Side-chain swaps in a nanobody against a DUF3168 protein

The target is a DUF3168 domain-containing protein from Bacillales: MIQTAMAELQKGIYERLSTDTALAKKVTGVFDYIGEDQLHPYVTVNEPISLPYNTKQSFGEELSIVINSWSTYAGKKESYDILNHCLSALSKKIEMTGFVIKKVDVDTIQVIDDADSRIKHGILRMKYVIQNN

The starting nanobody, numbered sequentially along its chain: QVQLQESGGGLVQAGGSLRLSCAASGRTDIINTMGWFRQAPGKEREFVAAIRWSDGSTNYADSVKGRFTISRDNAKNTVYLQMNSLKPEDTAVYYCAAGLFLNSRGTFPYWGQGTQVTVSS

Structure prediction before any mutation:
Amino acid sequence: MIQTAMAELQKGIYERLSTDTALAKKVTGVFDYIGEDQLHPYVTVNEPISLPYNTKQSFGEELSIVINSWSTYAGKKESYDILNHCLSALSKKIEMTGFVIKKVDVDTIQVIDDADSRIKHGILRMKYVIQNN
Amino acid sequence: QVQLQESGGGLVQAGGSLRLSCAASGRTDIINTMGWFRQAPGKEREFVAAIRWSDGSTNYADSVKGRFTISRDNAKNTVYLQMNSLKPEDTAVYYCAAGLFLNSRGTFPYWGQGTQVTVSS
């Protein structure tokens, strides 16, 4: 059966981040949706973007997903620190039913000023090559 | 597993004060935030206040700011809610909750049994 791993990947990333005790010391929460105003700093996880990555044996995908930090600290230091904690949490294996993660890459890391100039927006883009199992 | 034990509820006159306590036991290494929610009859459970274990940062609902103070005793794994200037509208069952994050939207997996607070006029 051919299935996309998008939902399982997003769930796995959210669960890994939302159960990480080191990250919990740095942020007020981890959210997988755009919600109401939240107490800063916090992390959000975007929906993945999928491109086909087939082999002769199975259907596969290259999934791109963004993890965001949102900080009101006057400089960018807090944003860098939060993104590093996210990287550390995501260095641990993600459990996925019905799929195999073949490769994990850090695509880009940047911190920018938001349209609200008091807010620093950290952007961590991850790439996962995933095959159906 | 985390167990939470509330105490300190009761009947009090409007304008009075109460102090609630919640002691945590069990796997306390998997939590970093403790707080309080309340539920009046026929209403949704609402956030009251929370405190982060690691640095003492607090979060309060607007309805209790300036009247309620949350604090903790690190040695006892206990949080306190000092409730001053109580109003009849504060009447509710108060629940202790514990989790990882200091947020008002409640991903608190562990809950106490609740303690009744009644404020009479």

All structures and binding outcomes here are predicted rather than measured.

1. Q: The starting design is the first template. Its Phe101, in CDR3, nestles among target Ser18, Ala24, Val27, Thr28, Gly29 and Val30. What does F101L do? A: The variant ranks lower and is set aside. It cannot be placed reliably on the target, perhaps because leucine, though hydrophobic, lacks the broad ring needed to cover this patch.

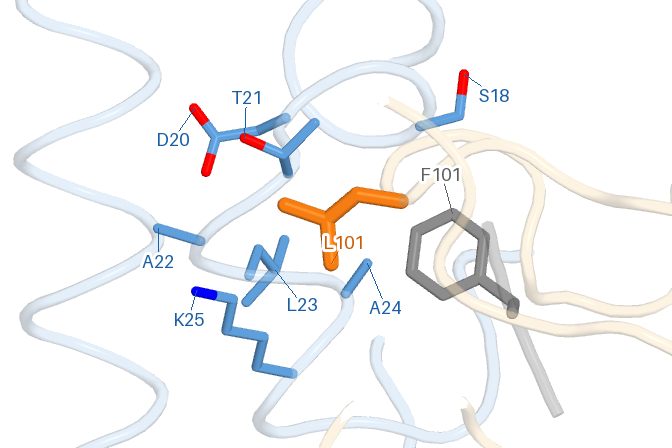
F101L is overlaid on the template's pose near target Ser18 and Ala24, with the old side chain gray, the new one orange and target residues blue. The close-ups each come from a single predicted structure, whose polar contacts are dashed; only those that persist from model to model count as bonds in the text.

2. Q: Binder Asn103 rests against target Thr28 and Phe31, while binder Ile31 (CDR1) and Gly106 (CDR3) make no lasting contact. How does I31T/N103D/G106Q fare? A: It ranks higher and becomes the template. Binder Thr31 stays free, and Asp103 keeps the old packing while adding a backbone-to-backbone hydrogen bond with target Thr28. Gln106 lies along target Gly29, Val30 and Phe31 and bonds to the Val30 backbone. This added surface may help, but no single swap can be credited.

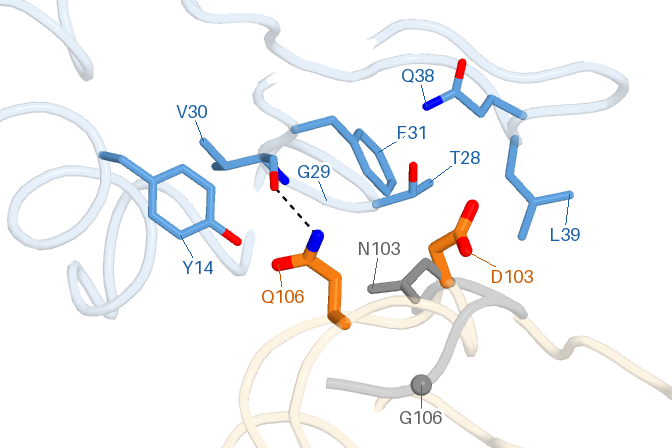
N103D and G106Q appear with target Thr28, Gly29, Val30 and Phe31.

3. Q: Ser57, in the binder's CDR2, has no regular partner on the target. What follows from S57R? A: This swap is expected to enhance affinity and is kept. Arg57 hydrogen-bonds to the backbone of target His40, and binder Arg105 gains a bond to that of target Asp37. Arginine's length probably carries a donor across a gap that serine cannot span.

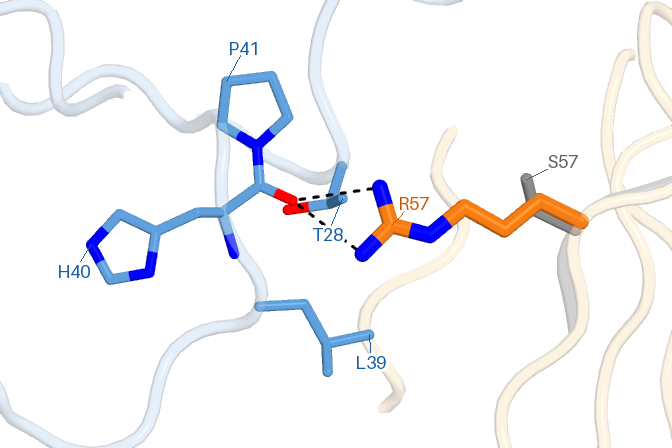
S57R is shown with target Leu39, His40 and Pro41.

4. Q: Binder Arg52 (CDR2) bonds to the target's Val27 backbone, and Phe101 covers the adjoining patch. Binder Arg105 (CDR3) bonds to the backbones of target Glu36 and Asp37 and touches Gln38. What about R52E/F101Y/R105N? A: It ranks far lower, so the template stands. No dependable binding geometry emerges. Losing both arginines or burying a hydroxyl could be responsible, but this step cannot separate them.

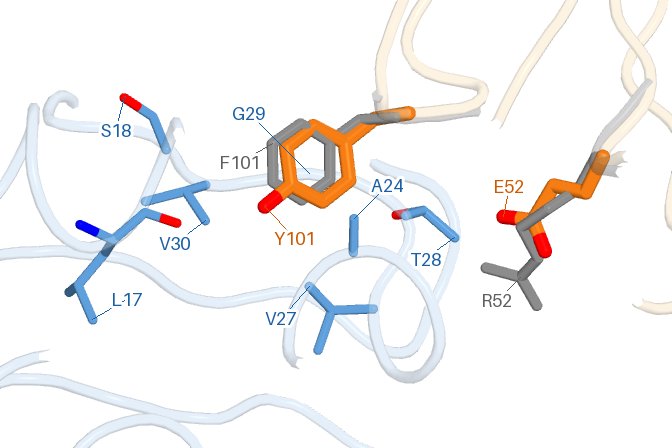
F101Y and R52E are overlaid on the template's pose near target Ser18, Ala24 and Val27.

5. Q: Binder Asp103 pairs its backbone with target Thr28, touches Thr28 and Phe31, and by now also bonds to the Leu39 backbone. What is the effect of D103Y? A: It is expected to reduce affinity greatly and is dropped. The nanobody's placement becomes uncertain, suggesting that a bulky ring fits poorly where the smaller asparagine and aspartate both fit.

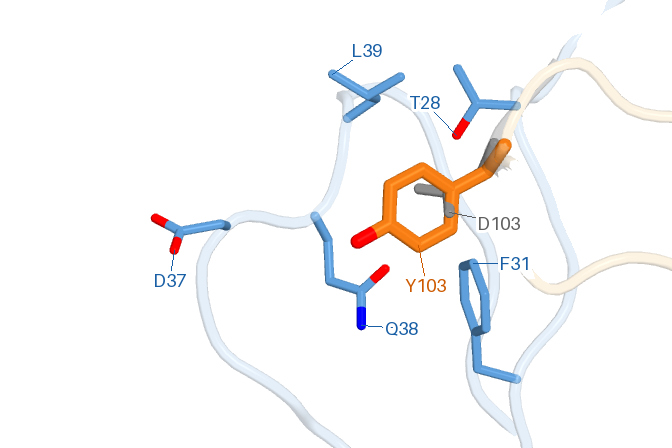
D103Y appears beside target Thr28, Phe31 and Leu39.

6. Q: Binder Leu102, in CDR3, shares a backbone hydrogen bond with target Thr28 and leans on Thr28 and Leu39. How does L102M compare? A: It ranks lower, and leucine stays. Methionine preserves the Thr28 interactions but loses Leu39, so a branched side chain seems to meet that hydrophobic neighbor better than a flexible, straight one.

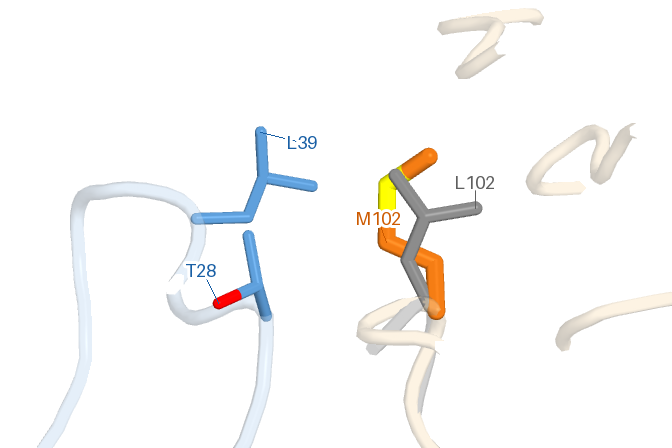
L102M is shown with target Thr28 and Leu39.

7. Q: Asp29, in the binder's CDR1, only grazes target Thr21. What does D29V bring? A: The swap is expected to reduce affinity and is not kept. Valine does settle against Thr21, so the contacts leave the result unexplained.

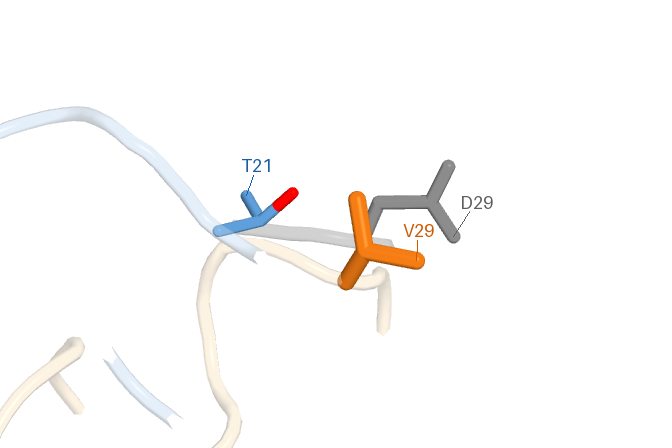
D29V appears next to target Thr21.

8. Q: Binder Ser54 (CDR2) touches target Lys25, binder Asp103 engages target Thr28, Phe31 and Leu39, and binder Arg105 reaches target Glu36 through Gln38. Where does S54G/D103A/R105Y land? A: It ranks lower, leaving the template unchanged. Gly54 and Tyr105 have no stable contacts, and Ala103 holds only Thr28. Binder Gln106 loses its Gly29 packing and Val30 bond, although binder Asp29 now meets target Thr21. A thinner polar network may be the cause, with each swap's share unknown.

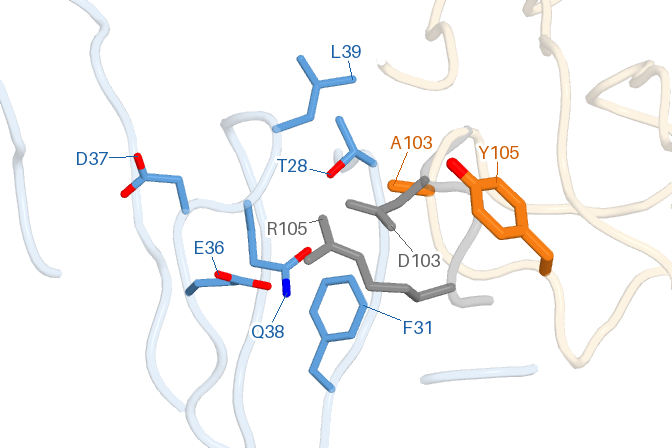
D103A and R105Y are shown with target Thr28, Phe31 and Glu36 through Leu39.

9. Q: Binder Ser54 sits against target Lys25. What happens with S54E? A: The variant ranks lower, so serine remains. Glu54 still touches Lys25, but no salt bridge appears despite the opposite charges. One possibility is that the carboxylate sheds water without gaining a partner.

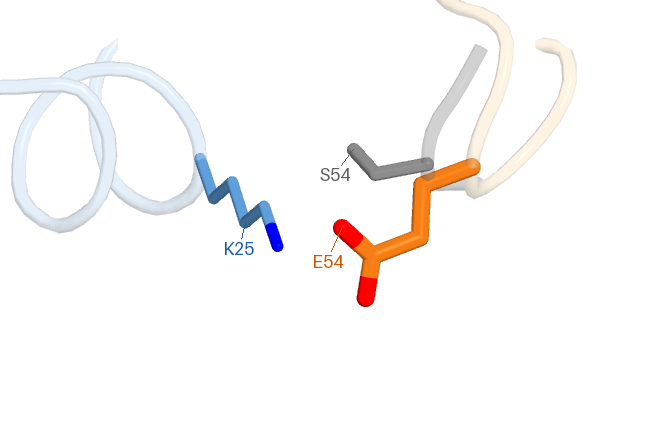
S54E appears beside target Lys25.

10. Q: Trp53, in the binder's CDR2, makes no persistent contact with the target. Does W53L matter? A: It ranks higher and joins the template. Leu53 has no persistent contact either, so direct interactions offer no explanation. The smaller side chain might let the surrounding loops settle differently.

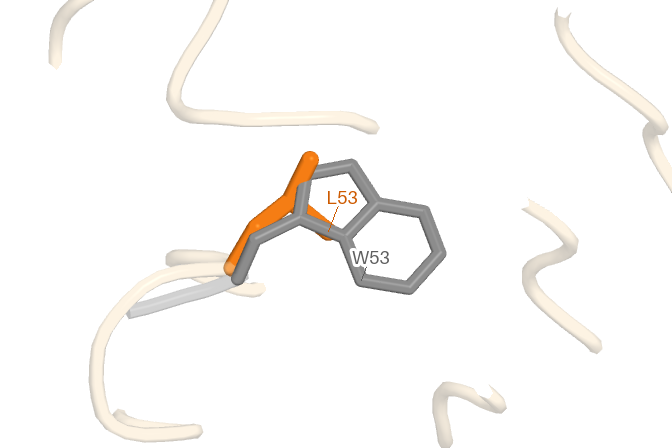
W53L is shown with no target residue near enough to draw.

11. Q: In this template, Asn32 of CDR1 hydrogen-bonds to the backbone of target Ala24. What comes of N32Y? A: It is expected to reduce affinity sharply and is discarded. Tyr32 presses on target Thr21 and Lys25 in place of that bond. Meanwhile binder Arg52, Ser54 and Leu100 lose their contacts with target Val27, Lys25 and Thr21, respectively. The large ring probably crowds its neighbors off the target.

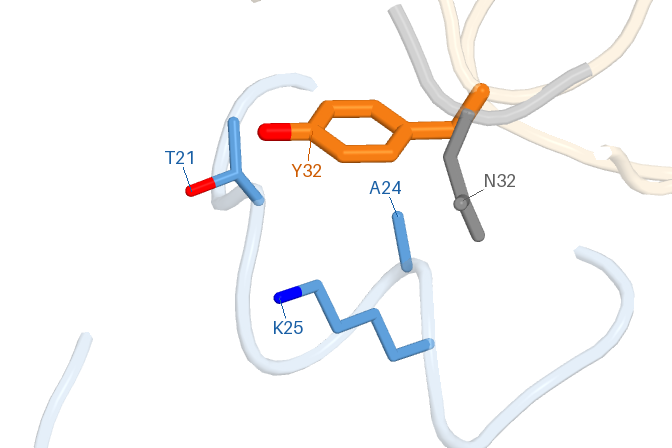
N32Y appears with target Thr21, Ala24 and Lys25.

12. Q: Binder Arg57 bonds to the backbone of target His40. How does R57S fare? A: Far lower is where it ranks, and arginine is retained. Serine has no firm contact, which supports the idea that this position needs a long hydrogen-bond donor.

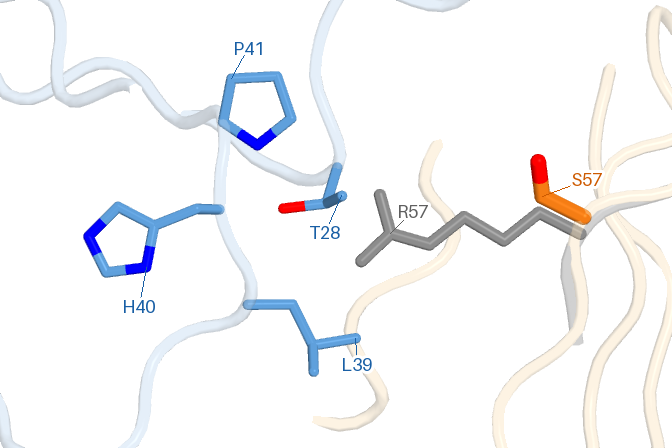
R57S is shown with target Leu39, His40 and Pro41.

13. Q: Binder Phe101 still covers target Ser18, Ala24 and Val27 through Val30. What does F101S do? A: The swap is expected to reduce affinity greatly and is left behind. No clear bound arrangement is found. A small polar side chain would presumably leave most of the ring's space unfilled.

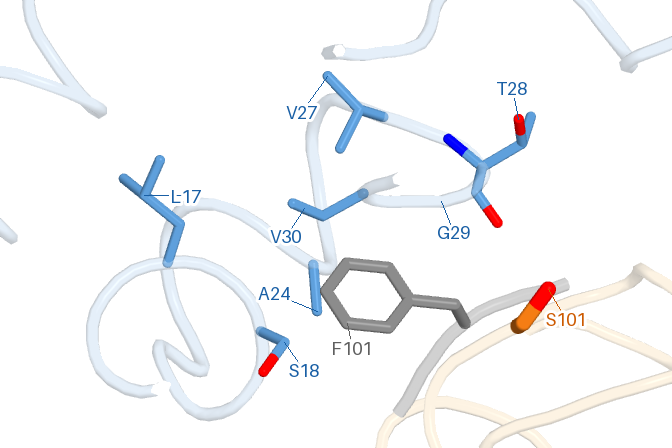
F101S is overlaid on the template's pose near target Ser18, Ala24 and Val30.

14. Q: Binder Arg57 reaches the target's His40 backbone. What is the result of R57L? A: It ranks lower, and the template holds. Leucine finds no regular partner, and its side chain cannot donate a hydrogen bond. That likely explains the decline, though the contacts do not show why serine costs more.

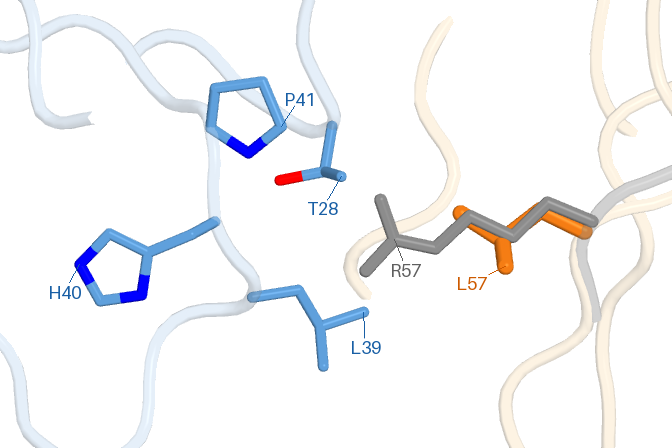
R57L appears with target Leu39, His40 and Pro41.

15. Q: Binder Arg52 hydrogen-bonds to the backbone of target Val27. How does R52Y compare? A: This variant ranks far lower and is not adopted. Tyr52 bonds to the backbones of both Ala24 and Val27, but binder Asn32 loses its own Ala24 bond and binder Ser54 leaves target Lys25. The rigid ring appears to gain its contacts at its neighbors' expense, and the lost positive charge may also matter.

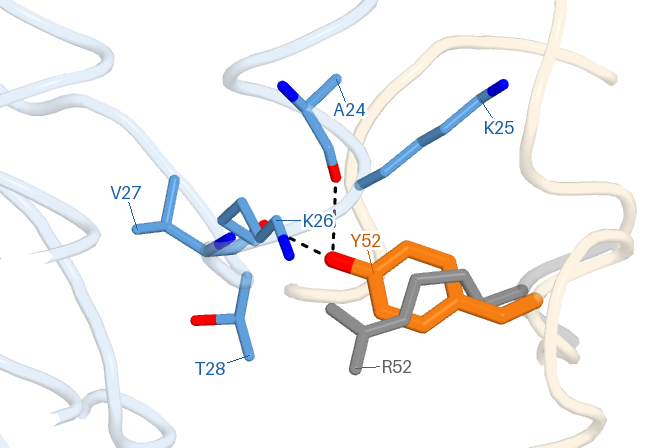
R52Y is shown with target Ala24, Lys25 and Val27.

16. Q: Binder Asn32 bonds to the target's Ala24 backbone, Phe101 fills the patch beside it, and binder Arg105 now bonds only to the target's Glu36 backbone. What about N32R/F101M/R105K? A: The combination ranks far lower, and the template is unchanged. Its position on the target is unresolved. Earlier single swaps make binder positions 32 and 101 plausible causes, but none of these replacements is tested alone.

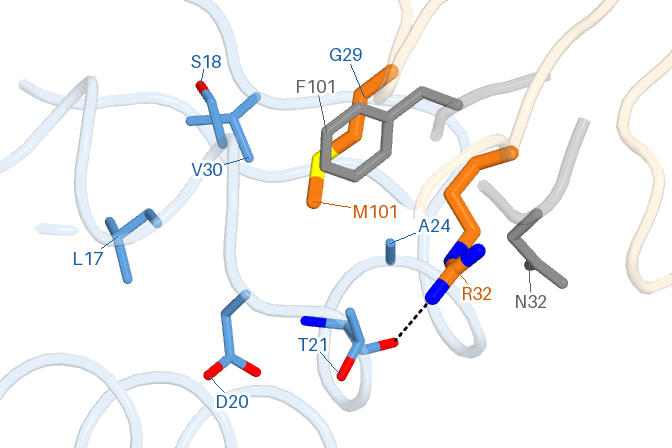
F101M and N32R are overlaid on the template's pose near target Ser18, Thr21 and Ala24.

The best design carries I31T/W53L/S57R/N103D/G106Q, ranks far higher than the start and has a confidently predicted interface: QVQLQESGGGLVQAGGSLRLSCAASGRTDITNTMGWFRQAPGKEREFVAAIRLSDGRTNYADSVKGRFTISRDNAKNTVYLQMNSLKPEDTAVYYCAAGLFLDSRQTFPYWGQGTQVTVSS

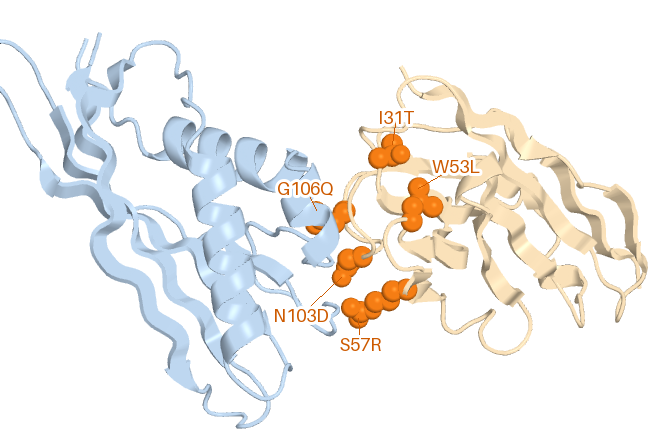
The final complex shows the target in pale blue and the binder in pale orange, with side chains that differ from the start as orange spheres.

The predictions favor a binder that combines close hydrophobic packing with hydrogen bonds to the target's exposed backbone. CDR3 supplies the core. Phe101 covers the patch where the target's helix gives way to the Val27 to Val30 loop, Leu100 lies against target Thr19, Thr21 and Ala24, and branched Leu102 bridges target Thr28 and Leu39. Compact, polar Asp103 and the longer amide Gln106 extend this surface to target Phe31, although their benefit is seen only as part of a joint change.

Around that core, the predictions favor donors that reach target backbone: binder Asn32 to Ala24, Arg52 to Val27 and Arg57 to His40. Binder Arg105 does likewise at target Glu36 but is never varied alone. Serine suits binder position 54, and leucine is preferred to tryptophan at 53 despite making no steady contact.

The swaps to avoid, by these predictions, are smaller side chains at binder position 101, tyrosine at 32, 52 or 103, serine or leucine at 57, methionine at 102, glutamate at 54 and valine at 29. A new contact is not in itself expected to enhance affinity, especially when neighboring residues lose theirs.